# Fitting a helical minibinder to an NYN domain

The target is an NYN domain-containing protein from Halobacteriales: MLDRRQMVFIDGQNIFYSAKDYFGEEVRIDLPRLIDHFAIGDLKETYFFDSHLRDQDKSGFYNFLRENGFVVESSTTRYRDHGPEAVGIDVGISTEMVGRAHMDEYDEALLYSADTDFIPAMEHVQEHVGKDVAVVQFEDDVRERMEDAADRFITLDDEVEDFVYDFPER

The starting binder has 85 residues: NSLVEKVKEKIENVPEKDDTIKKMKAILIYYLEKSEDYIKSGKISKEKYKKLADGIKSLFKVYFPEEYDDIKEAADKLEKLFDNQ

This is the structural model for those sequences.
Amino acid sequence: MLDRRQMVFIDGQNIFYSAKDYFGEEVRIDLPRLIDHFAIGDLKETYFFDSHLRDQDKSGFYNFLRENGFVVESSTTRYRDHGPEAVGIDVGISTEMVGRAHMDEYDEALLYSADTDFIPAMEHVQEHVGKDVAVVQFEDDVRERMEDAADRFITLDDEVEDFVYDFPER
Amino acid sequence: NSLVEKVKEKIENVPEKDDTIKKMKAILIYYLEKSEDYIKSGKISKEKYKKLADGIKSLFKVYFPEEYDDIKEAADKLEKLFDNQ
Repeated sequence: MLDRRQMVFIDGQNIFYSAKDYFGEEVRIDLPRLIDHFAIGDLKETYFFDSHLRDQDKSGFYNFLRENGFVVESSTTRYRDHGPEAVGIDVGISTEMVGRAHMDEYDEALLYSADTDFIPAMEHVQEHVGKDVAVVQFEDDVRERMEDAADRFITLDDEVEDFVYDFPER
Repeated sequence: NSLVEKVKEKIENVPEKDDTIKKMKAILIYYLEKSEDYIKSGKISKEKYKKLADGIKSLFKVYFPEEYDDIKEAADKLEKLFDNQ
């Protein structure tokens, strides 16, 4: 178990939106510490996917993540401007998760998202490549369909509070 | 007509009978675009490119078996171009 190869795939908007709902306000999460807390095996790579609005500059945050070993995929307007299909971040994450599984680069993916649009990619990884997919998210944001699709569910509830800046201790 | 554009067109013409097929079409199109970028950039090793190509073929064989022979031929041609660098 501790020698299992793990890869982390973070849906930035999904996780920060869920955290905002959980705390009742926008919070700053120490992602490097949070990831290290839950990736108890042999962590091979951490991917952070985000899209930025045309009037947002997140380069400082992205550089901080890169300095901490994250592979940051900040999408262009293509991910945000393409219609109701939501081919943006979820397609990017799904592609890397499937591709890295086929390249045999991990034994378990830790998916930081509850978006059920990931289920086809999760099922492909599980059923056709033979790798595990864990979902990491708040309990209230995980639908039954997503929980059923995951090999295991890691709840952020309570534990995430230790990794937010300037928040009272639990 | 680039080979990649021909493959993308063939994928787009597959009927979307359910959400799984719809998602897999999007993944395959993005995967082809990413592979093309990797080849142009030179940032991927020959070994990793071959594993990516095998993953693409596996997706087609599972989800688009009727289109697989055409797609396999195109993917093999792309691999040959990379091998001849």

The site is mostly helical. One stretch of the target runs from Asp90 through Val91, Thr95 and Val98 to Met103 and a loop bearing Glu105, while another presents Asp117, Pro120, His124 and His128. The binder lays its second and third helices across this mix of greasy, polar and acidic side chains.

None of these binders has been made or tested, so every structure and binding effect is a prediction. Each design is built from and compared with the best so far, called the parent.

## Along helix 2

Should Thr20→Ile + Lys22→Pro go into the next round? No, predicted binding falls sharply. In the parent, Thr20 only grazes the target's Pro120, and Lys22 has no lasting partner. The mutant cannot be placed reliably on the target. Proline lacks the backbone hydrogen that a helix relies on, so it may distort helix 2, though the two mutations are not tested apart.

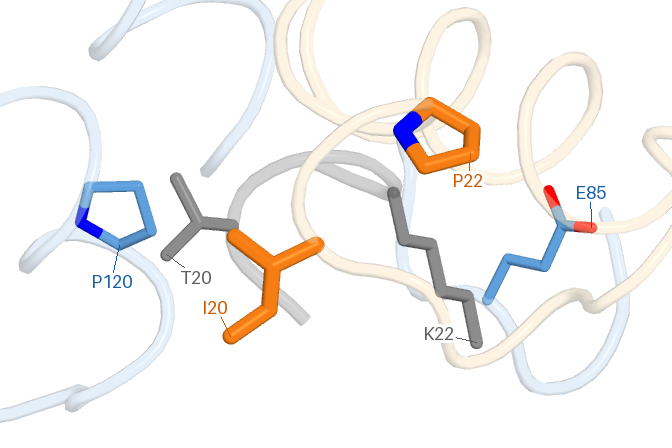
Thr20→Ile + Lys22→Pro overlaid on the parent's pose near target Glu85 and Pro120, with old side chains in gray, new ones in orange and target residues in blue. In every panel, a dashed line is a polar contact in that particular model; a bond that most other predictions lack is treated as absent in the text.

Does the binder attach better after Leu28→Ser + Glu33→Gln? Yes, it is predicted to attach far better, and this becomes the parent. Glu33 brushes the target's Arg78, but neither new residue holds a steady contact. Instead, the binder's Tyr31 gains packing against target Val98 and His102. The benefit may be indirect, through how helix 2 sits, and neither mutation can claim it alone.

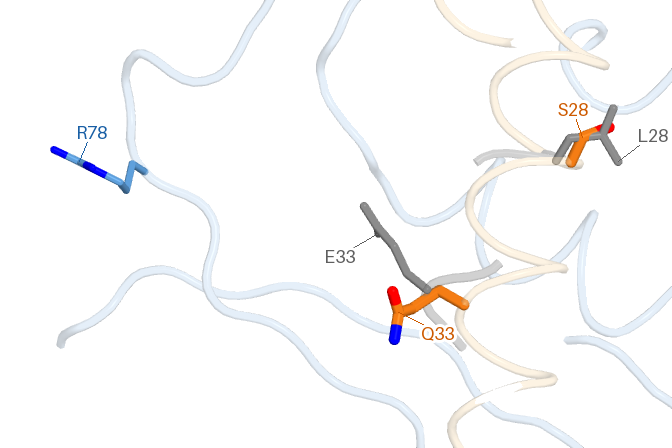
Leu28→Ser + Glu33→Gln, shown with target Arg78.

Is Lys23→Leu bad news for binding? Yes, predicted binding suffers. Lys23 forms salt bridges with the target's Asp90 and Asp117. Leucine rests against target Ser94, Pro120 and Ala121 but cannot pair with an acid, and the binder's Tyr31 loses its newly gained contacts. Either loss could explain the decline.

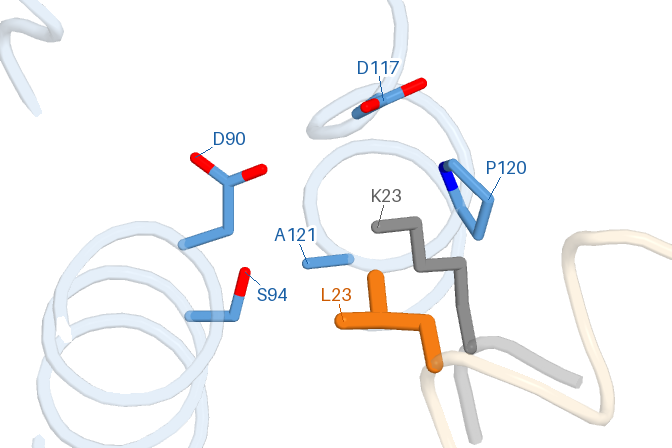
Lys23→Leu among target Asp90, Ser94, Asp117, Pro120 and Ala121.

## Across the two-helix face

Is Tyr31→Phe + Gly55→Leu worth carrying forward? No, it is expected to undermine binding badly, and no dependable pose emerges. The parent's Tyr31 lies against target Val98, Gly99 and His102, while Gly55, on helix 3, skims that same histidine. Leucine may be too large for a space that glycine occupies, although the lost tyrosine hydroxyl could also matter.

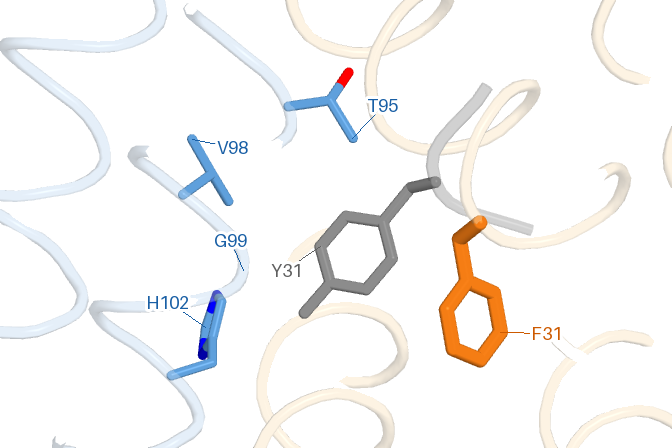
Tyr31→Phe overlaid on the parent's pose beside target Thr95, Val98, Gly99 and His102.

Does Met24→Tyr give a firmer hold? No, the modelled hold is much weaker, and the binder's placement becomes uncertain. Met24 nestles against the target's Pro120. A flexible methionine can probably adapt to that surface in a way that a broad, rigid ring cannot.

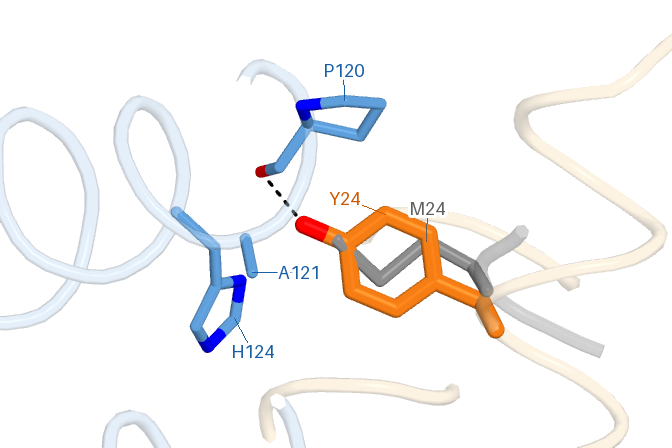
Met24→Tyr beside target Pro120, Ala121 and His124.

Does Ala26→Phe + Tyr31→His spell trouble? Yes, computed binding drops. Phe26 meets the target's Val91, just as alanine does. His31 hydrogen-bonds to the backbone of target Thr95 and Gly99 but gives up the packing on His102, and the binder's Tyr30 leaves target Gly92. New hydrogen bonds need not pay off, since polar groups must shed water to form them.

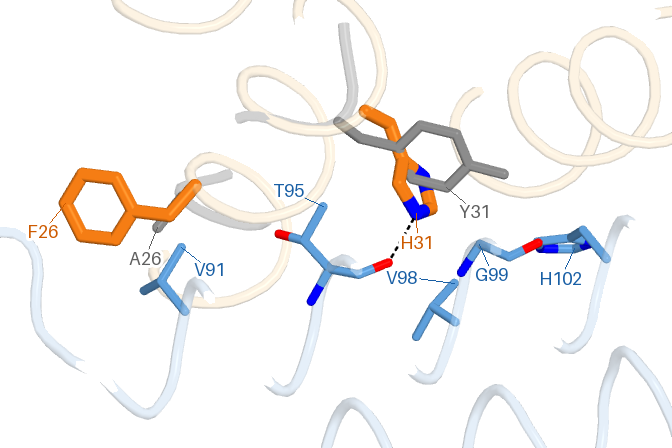
Ala26→Phe + Tyr31→His with target Val91, Thr95, Val98, Gly99 and His102.

Should Lys51→Met + Leu59→Glu advance? No, predicted binding is far weaker. Met51 keeps the target's Met103 but loses Asp104, while Glu59 still touches target His124. Farther away, the losses include the salt bridge from binder Lys34 to target Glu96. Putting a charge where leucine packs is a plausible cost, but this pair does not isolate it.

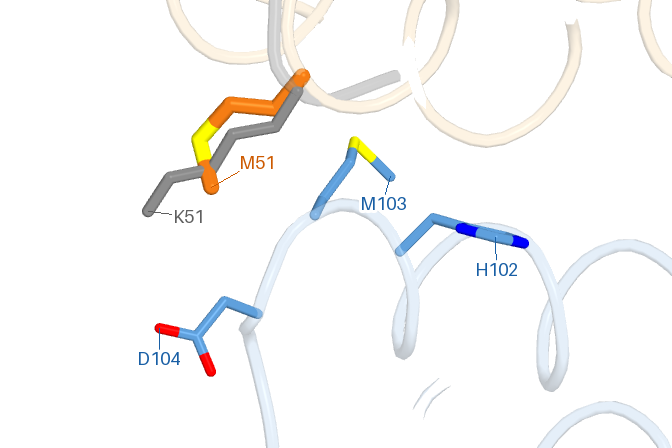
Lys51→Met near target His102, Met103 and Asp104.

## Around the target's Ser94 and Thr95

Is the binder more tightly attached after Tyr31→Leu? Yes, predicted attachment improves, and Leu31 joins the parent. Tyrosine spans the target's Val98, Gly99 and His102, whereas leucine settles on Thr95. A compact aliphatic side chain may fit this helix surface more comfortably, even though it reaches less of it.

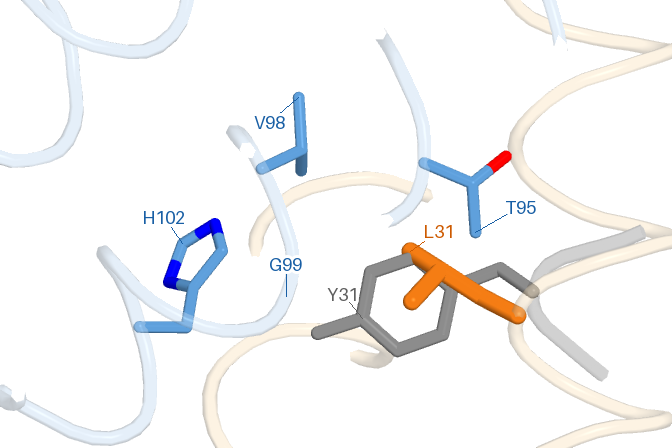
Tyr31→Leu facing target Thr95, Val98, Gly99 and His102.

Is Leu31→Tyr + Gln33→Glu bad news? Yes, modelled binding suffers greatly. Neither restored residue keeps a steady target contact, so position 31 loses its grip on target Thr95. The binder's Lys23 also trades its salt bridge to target Asp117 for a backbone hydrogen bond. Only Ser28 now differs from the start, and it evidently cannot sustain the gains alone.

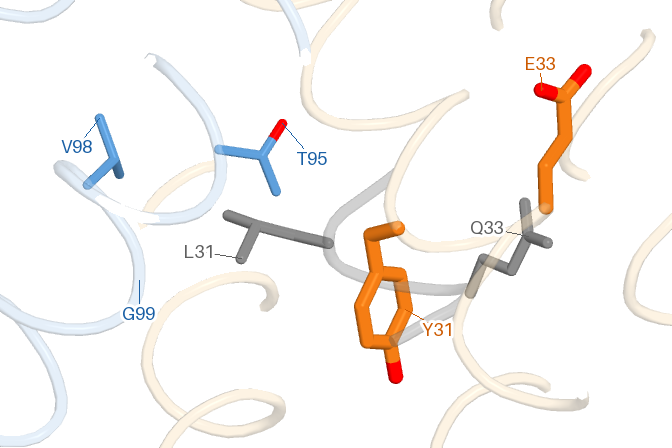
Leu31→Tyr + Gln33→Glu, shown with target Thr95, Val98 and Gly99.

With Leu31 in place, should Lys23→Leu go forward? It is optional, as predicted binding is about the same, and the parent keeps lysine. Salt bridges to the target's Asp90 and Asp117 give way to packing on Val91, Ser94 and Pro120. Nonpolar contact seems to compensate this time, so a mutation's cost can depend on the rest of the interface.

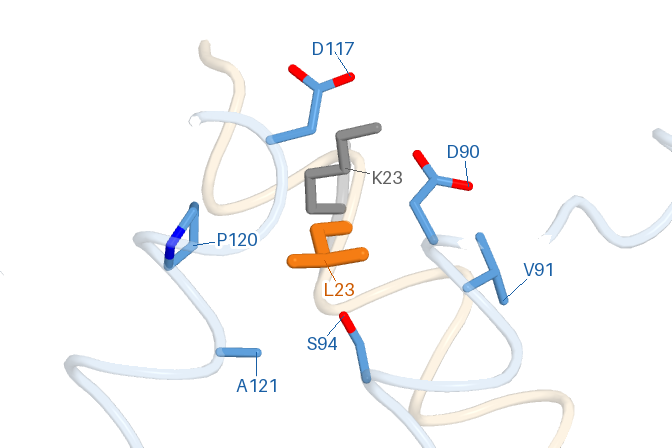
Lys23→Leu amid target Asp90, Val91, Ser94, Asp117, Pro120 and Ala121.

Does Ile27→Glu + Leu52→Met help the binder attach? No, it is predicted to attach far less well, with no trustworthy pose. In the parent, Ile27 sits on target Ser94 and Val98, and Leu52 on target Met103. Burying a carboxylate beside valine looks the likelier problem, as methionine is a fairly mild substitute for leucine.

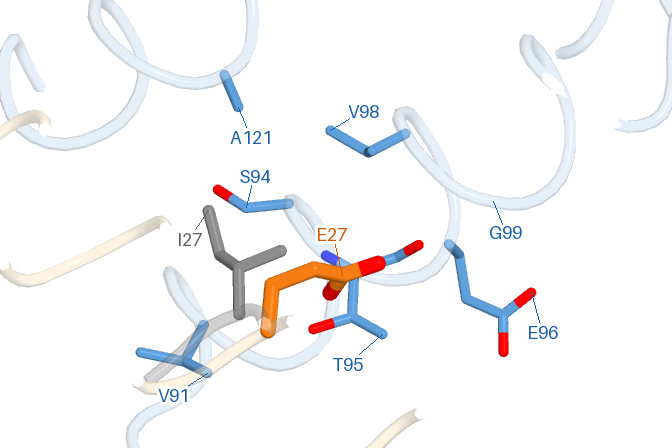
Ile27→Glu overlaid on the parent's pose, with target residues including Val91, Ser94, Val98 and Ala121.

Does Ile27→Gln hurt? Yes, computed binding falls steeply. Glutamine touches the target's Ser94 and Thr95 but loses Val98, and binder Tyr63 drops its hydrogen bond to target His124. A new salt bridge from binder Lys34 to target Glu73 does not rescue it. Even an uncharged polar residue fares poorly, suggesting that position 27 needs hydrophobic character.

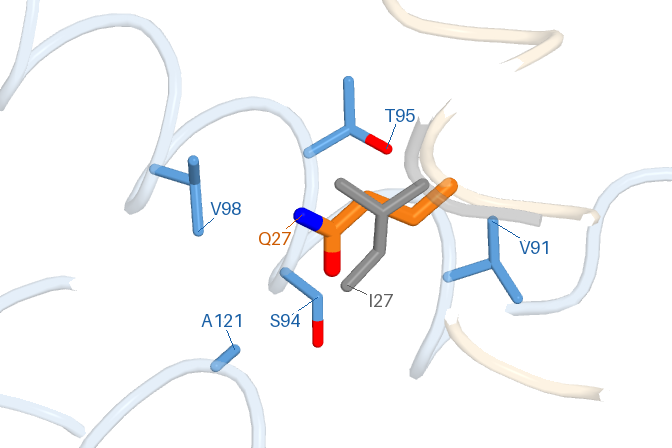
Ile27→Gln among target Val91, Ser94, Thr95, Val98 and Ala121.

Does Lys17→Glu + Leu31→Tyr belong in the next round? No, it is expected to weaken binding greatly. Position 17 lies in a loop, without a stable target partner either way, and Tyr31 only skims target Thr95. The binder's Lys34, Tyr38 and Lys48 lose interactions with target Glu96, Arg100 and Glu105, respectively. The ring may unsettle the fit, and extra negative charge may also disagree with this acidic target.

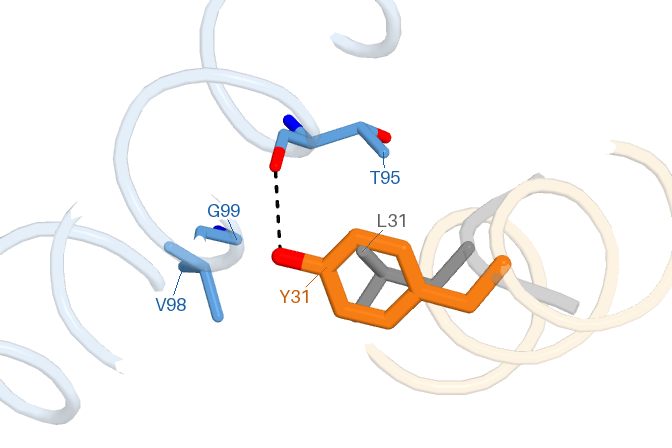
Leu31→Tyr beside target Thr95, Val98 and Gly99.

## Helix 3 and the target's histidines

Does the binder hold on better with Gly55→Phe + Val62→Lys? No, predicted binding is much poorer, and no convincing pose is found. The parent's Gly55 lies close to target His102, and its Val62 leans on target His128. A second large residue at position 55 again raises the possibility of crowding, but the added charge at 62 could contribute.

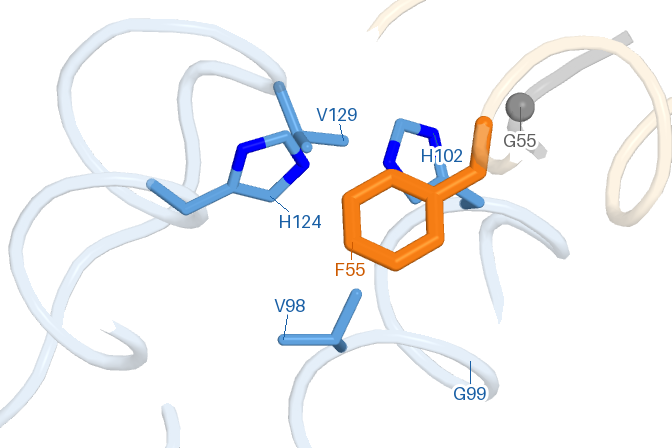
Gly55→Phe overlaid on the parent's pose near target Val98, Gly99, His102, His124 and Val129.

Is Lys51→Met + Leu59→Phe a setback? Yes, modelled binding declines. Met51 adds target Asp104 to its contact with Met103, and Phe59 adds Val98 to His124. However, binder Lys23 and Lys48 lose packing on target Pro120 and Glu105. The penalty is milder than with Glu59, hinting that this position prefers nonpolar residues, although the parents differ.

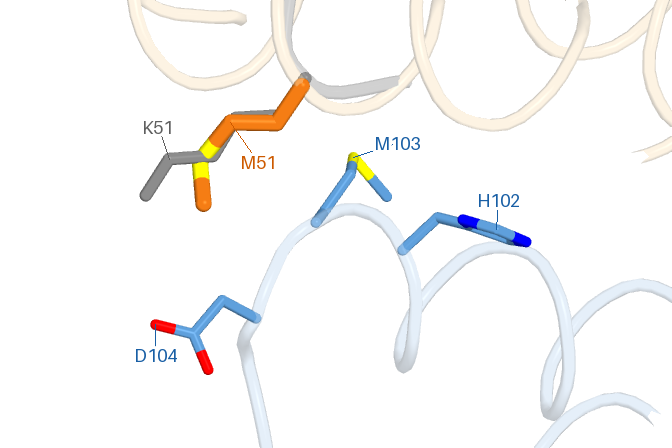
Lys51→Met alongside target His102, Met103 and Asp104.

Should Ser58→Val be kept? It could go either way, since predicted binding hardly moves, and the parent retains serine. Valine turns a glancing contact with the target's His102 into proper packing. The contacts do not explain why that brings no gain.

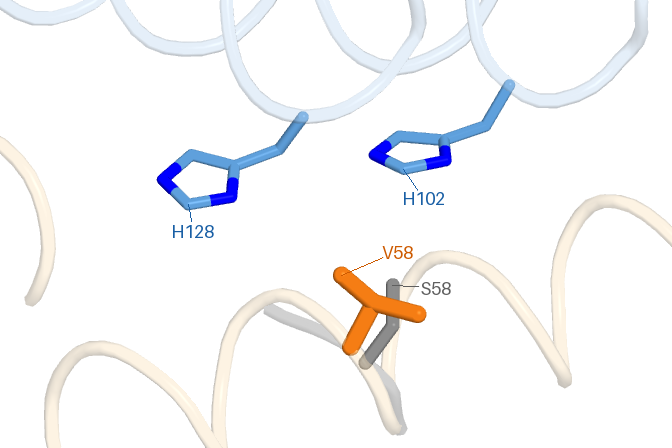
Ser58→Val with target His102 and His128.

## Helix 2 against Thr95 and Asp117

Does Leu31→Phe improve attachment? No, the binder is predicted to attach less well. Phenylalanine makes only faint contact with the target's Thr95, and binder Lys23 again exchanges its salt bridge with target Asp117 for a backbone hydrogen bond. Together with the tyrosine and histidine designs, this suggests that rings suit position 31 less well than leucine does.

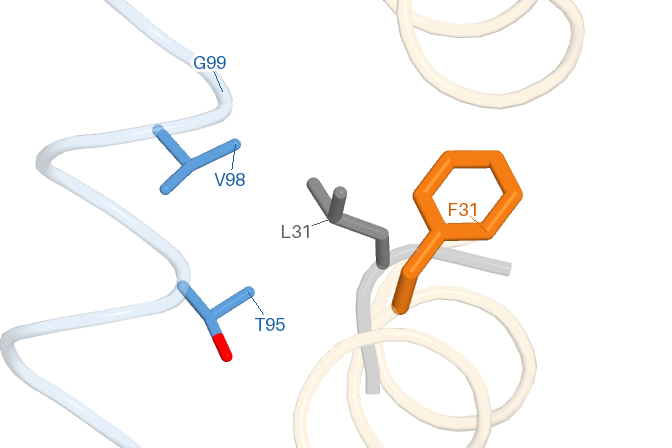
Leu31→Phe facing target Thr95, Val98 and Gly99.

Is Lys23→His + Tyr30→Gly bad news for binding? No, it is good news: predicted binding rises, and both mutations are kept. His23 gives up the salt bridges to target Asp90 and Asp117, but still packs against Asp117 and Pro120 and hydrogen-bonds to the Asp117 backbone. Gly30 retains just a trace of tyrosine's contact with target Thr95. Shorter side chains may let the helix seat better, though the credit cannot be divided.

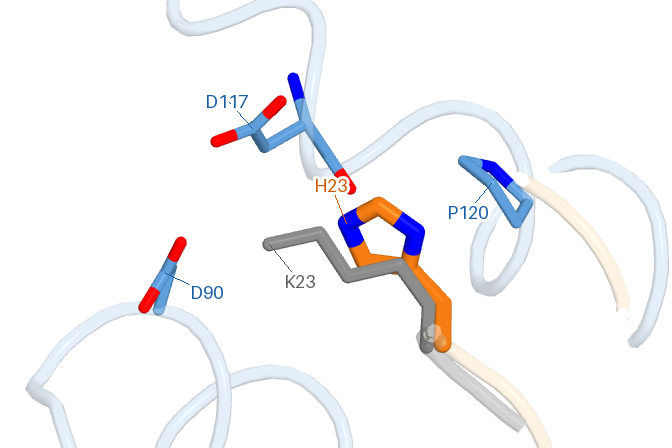
Lys23→His beside target Asp90, Asp117 and Pro120.

## What this surface wants

The best design overall is: NSLVEKVKEKIENVPEKDDTIKHMKAISIGLLQKSEDYIKSGKISKEKYKKLADGIKSLFKVYFPEEYDDIKEAADKLEKLFDNQ

It carries Lys23→His + Leu28→Ser + Tyr30→Gly + Tyr31→Leu + Glu33→Gln. It is predicted to bind far better than the starting design, with a confidently modelled interface.

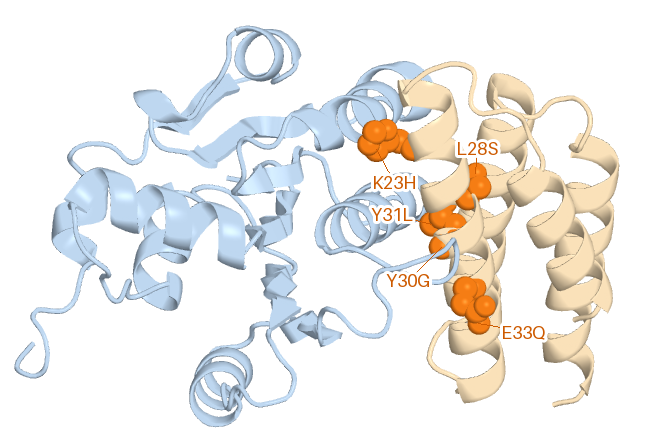
The whole final complex, with the target in pale blue, the binder in pale orange and side chains that differ from the start as orange spheres.

The predictions favor a hydrophobic center of modest bulk on helix 2: Met24 on target Pro120 and His124, Ala26 on Val91, Ile27 on Ser94, Val98 and Ala121, and Leu31 on Thr95. Helix 3 extends that surface, with Lys51 and Leu52 against target Met103, Leu59 against His124 and Val62 against His128.

Polar side chains surround this center. The binder's His23 and Tyr63 hydrogen-bond to the target's Asp117 backbone and His124, respectively, and its Tyr38 to target Glu96 and Arg100. Binder Lys34 and Lys48 supply positive partners for target Glu96 and Glu105. His23 with Gly30, and Ser28 with Gln33, are favored as pairs.

The predictions argue against polar residues at binder position 27, tyrosine at 24 and rings at 31. Less certainly, because the evidence comes from paired mutations, they also discourage bulk at 55, charge at 59 or 62, and proline at 22. Throughout, a comfortable fit appears to matter more than reaching additional target residues.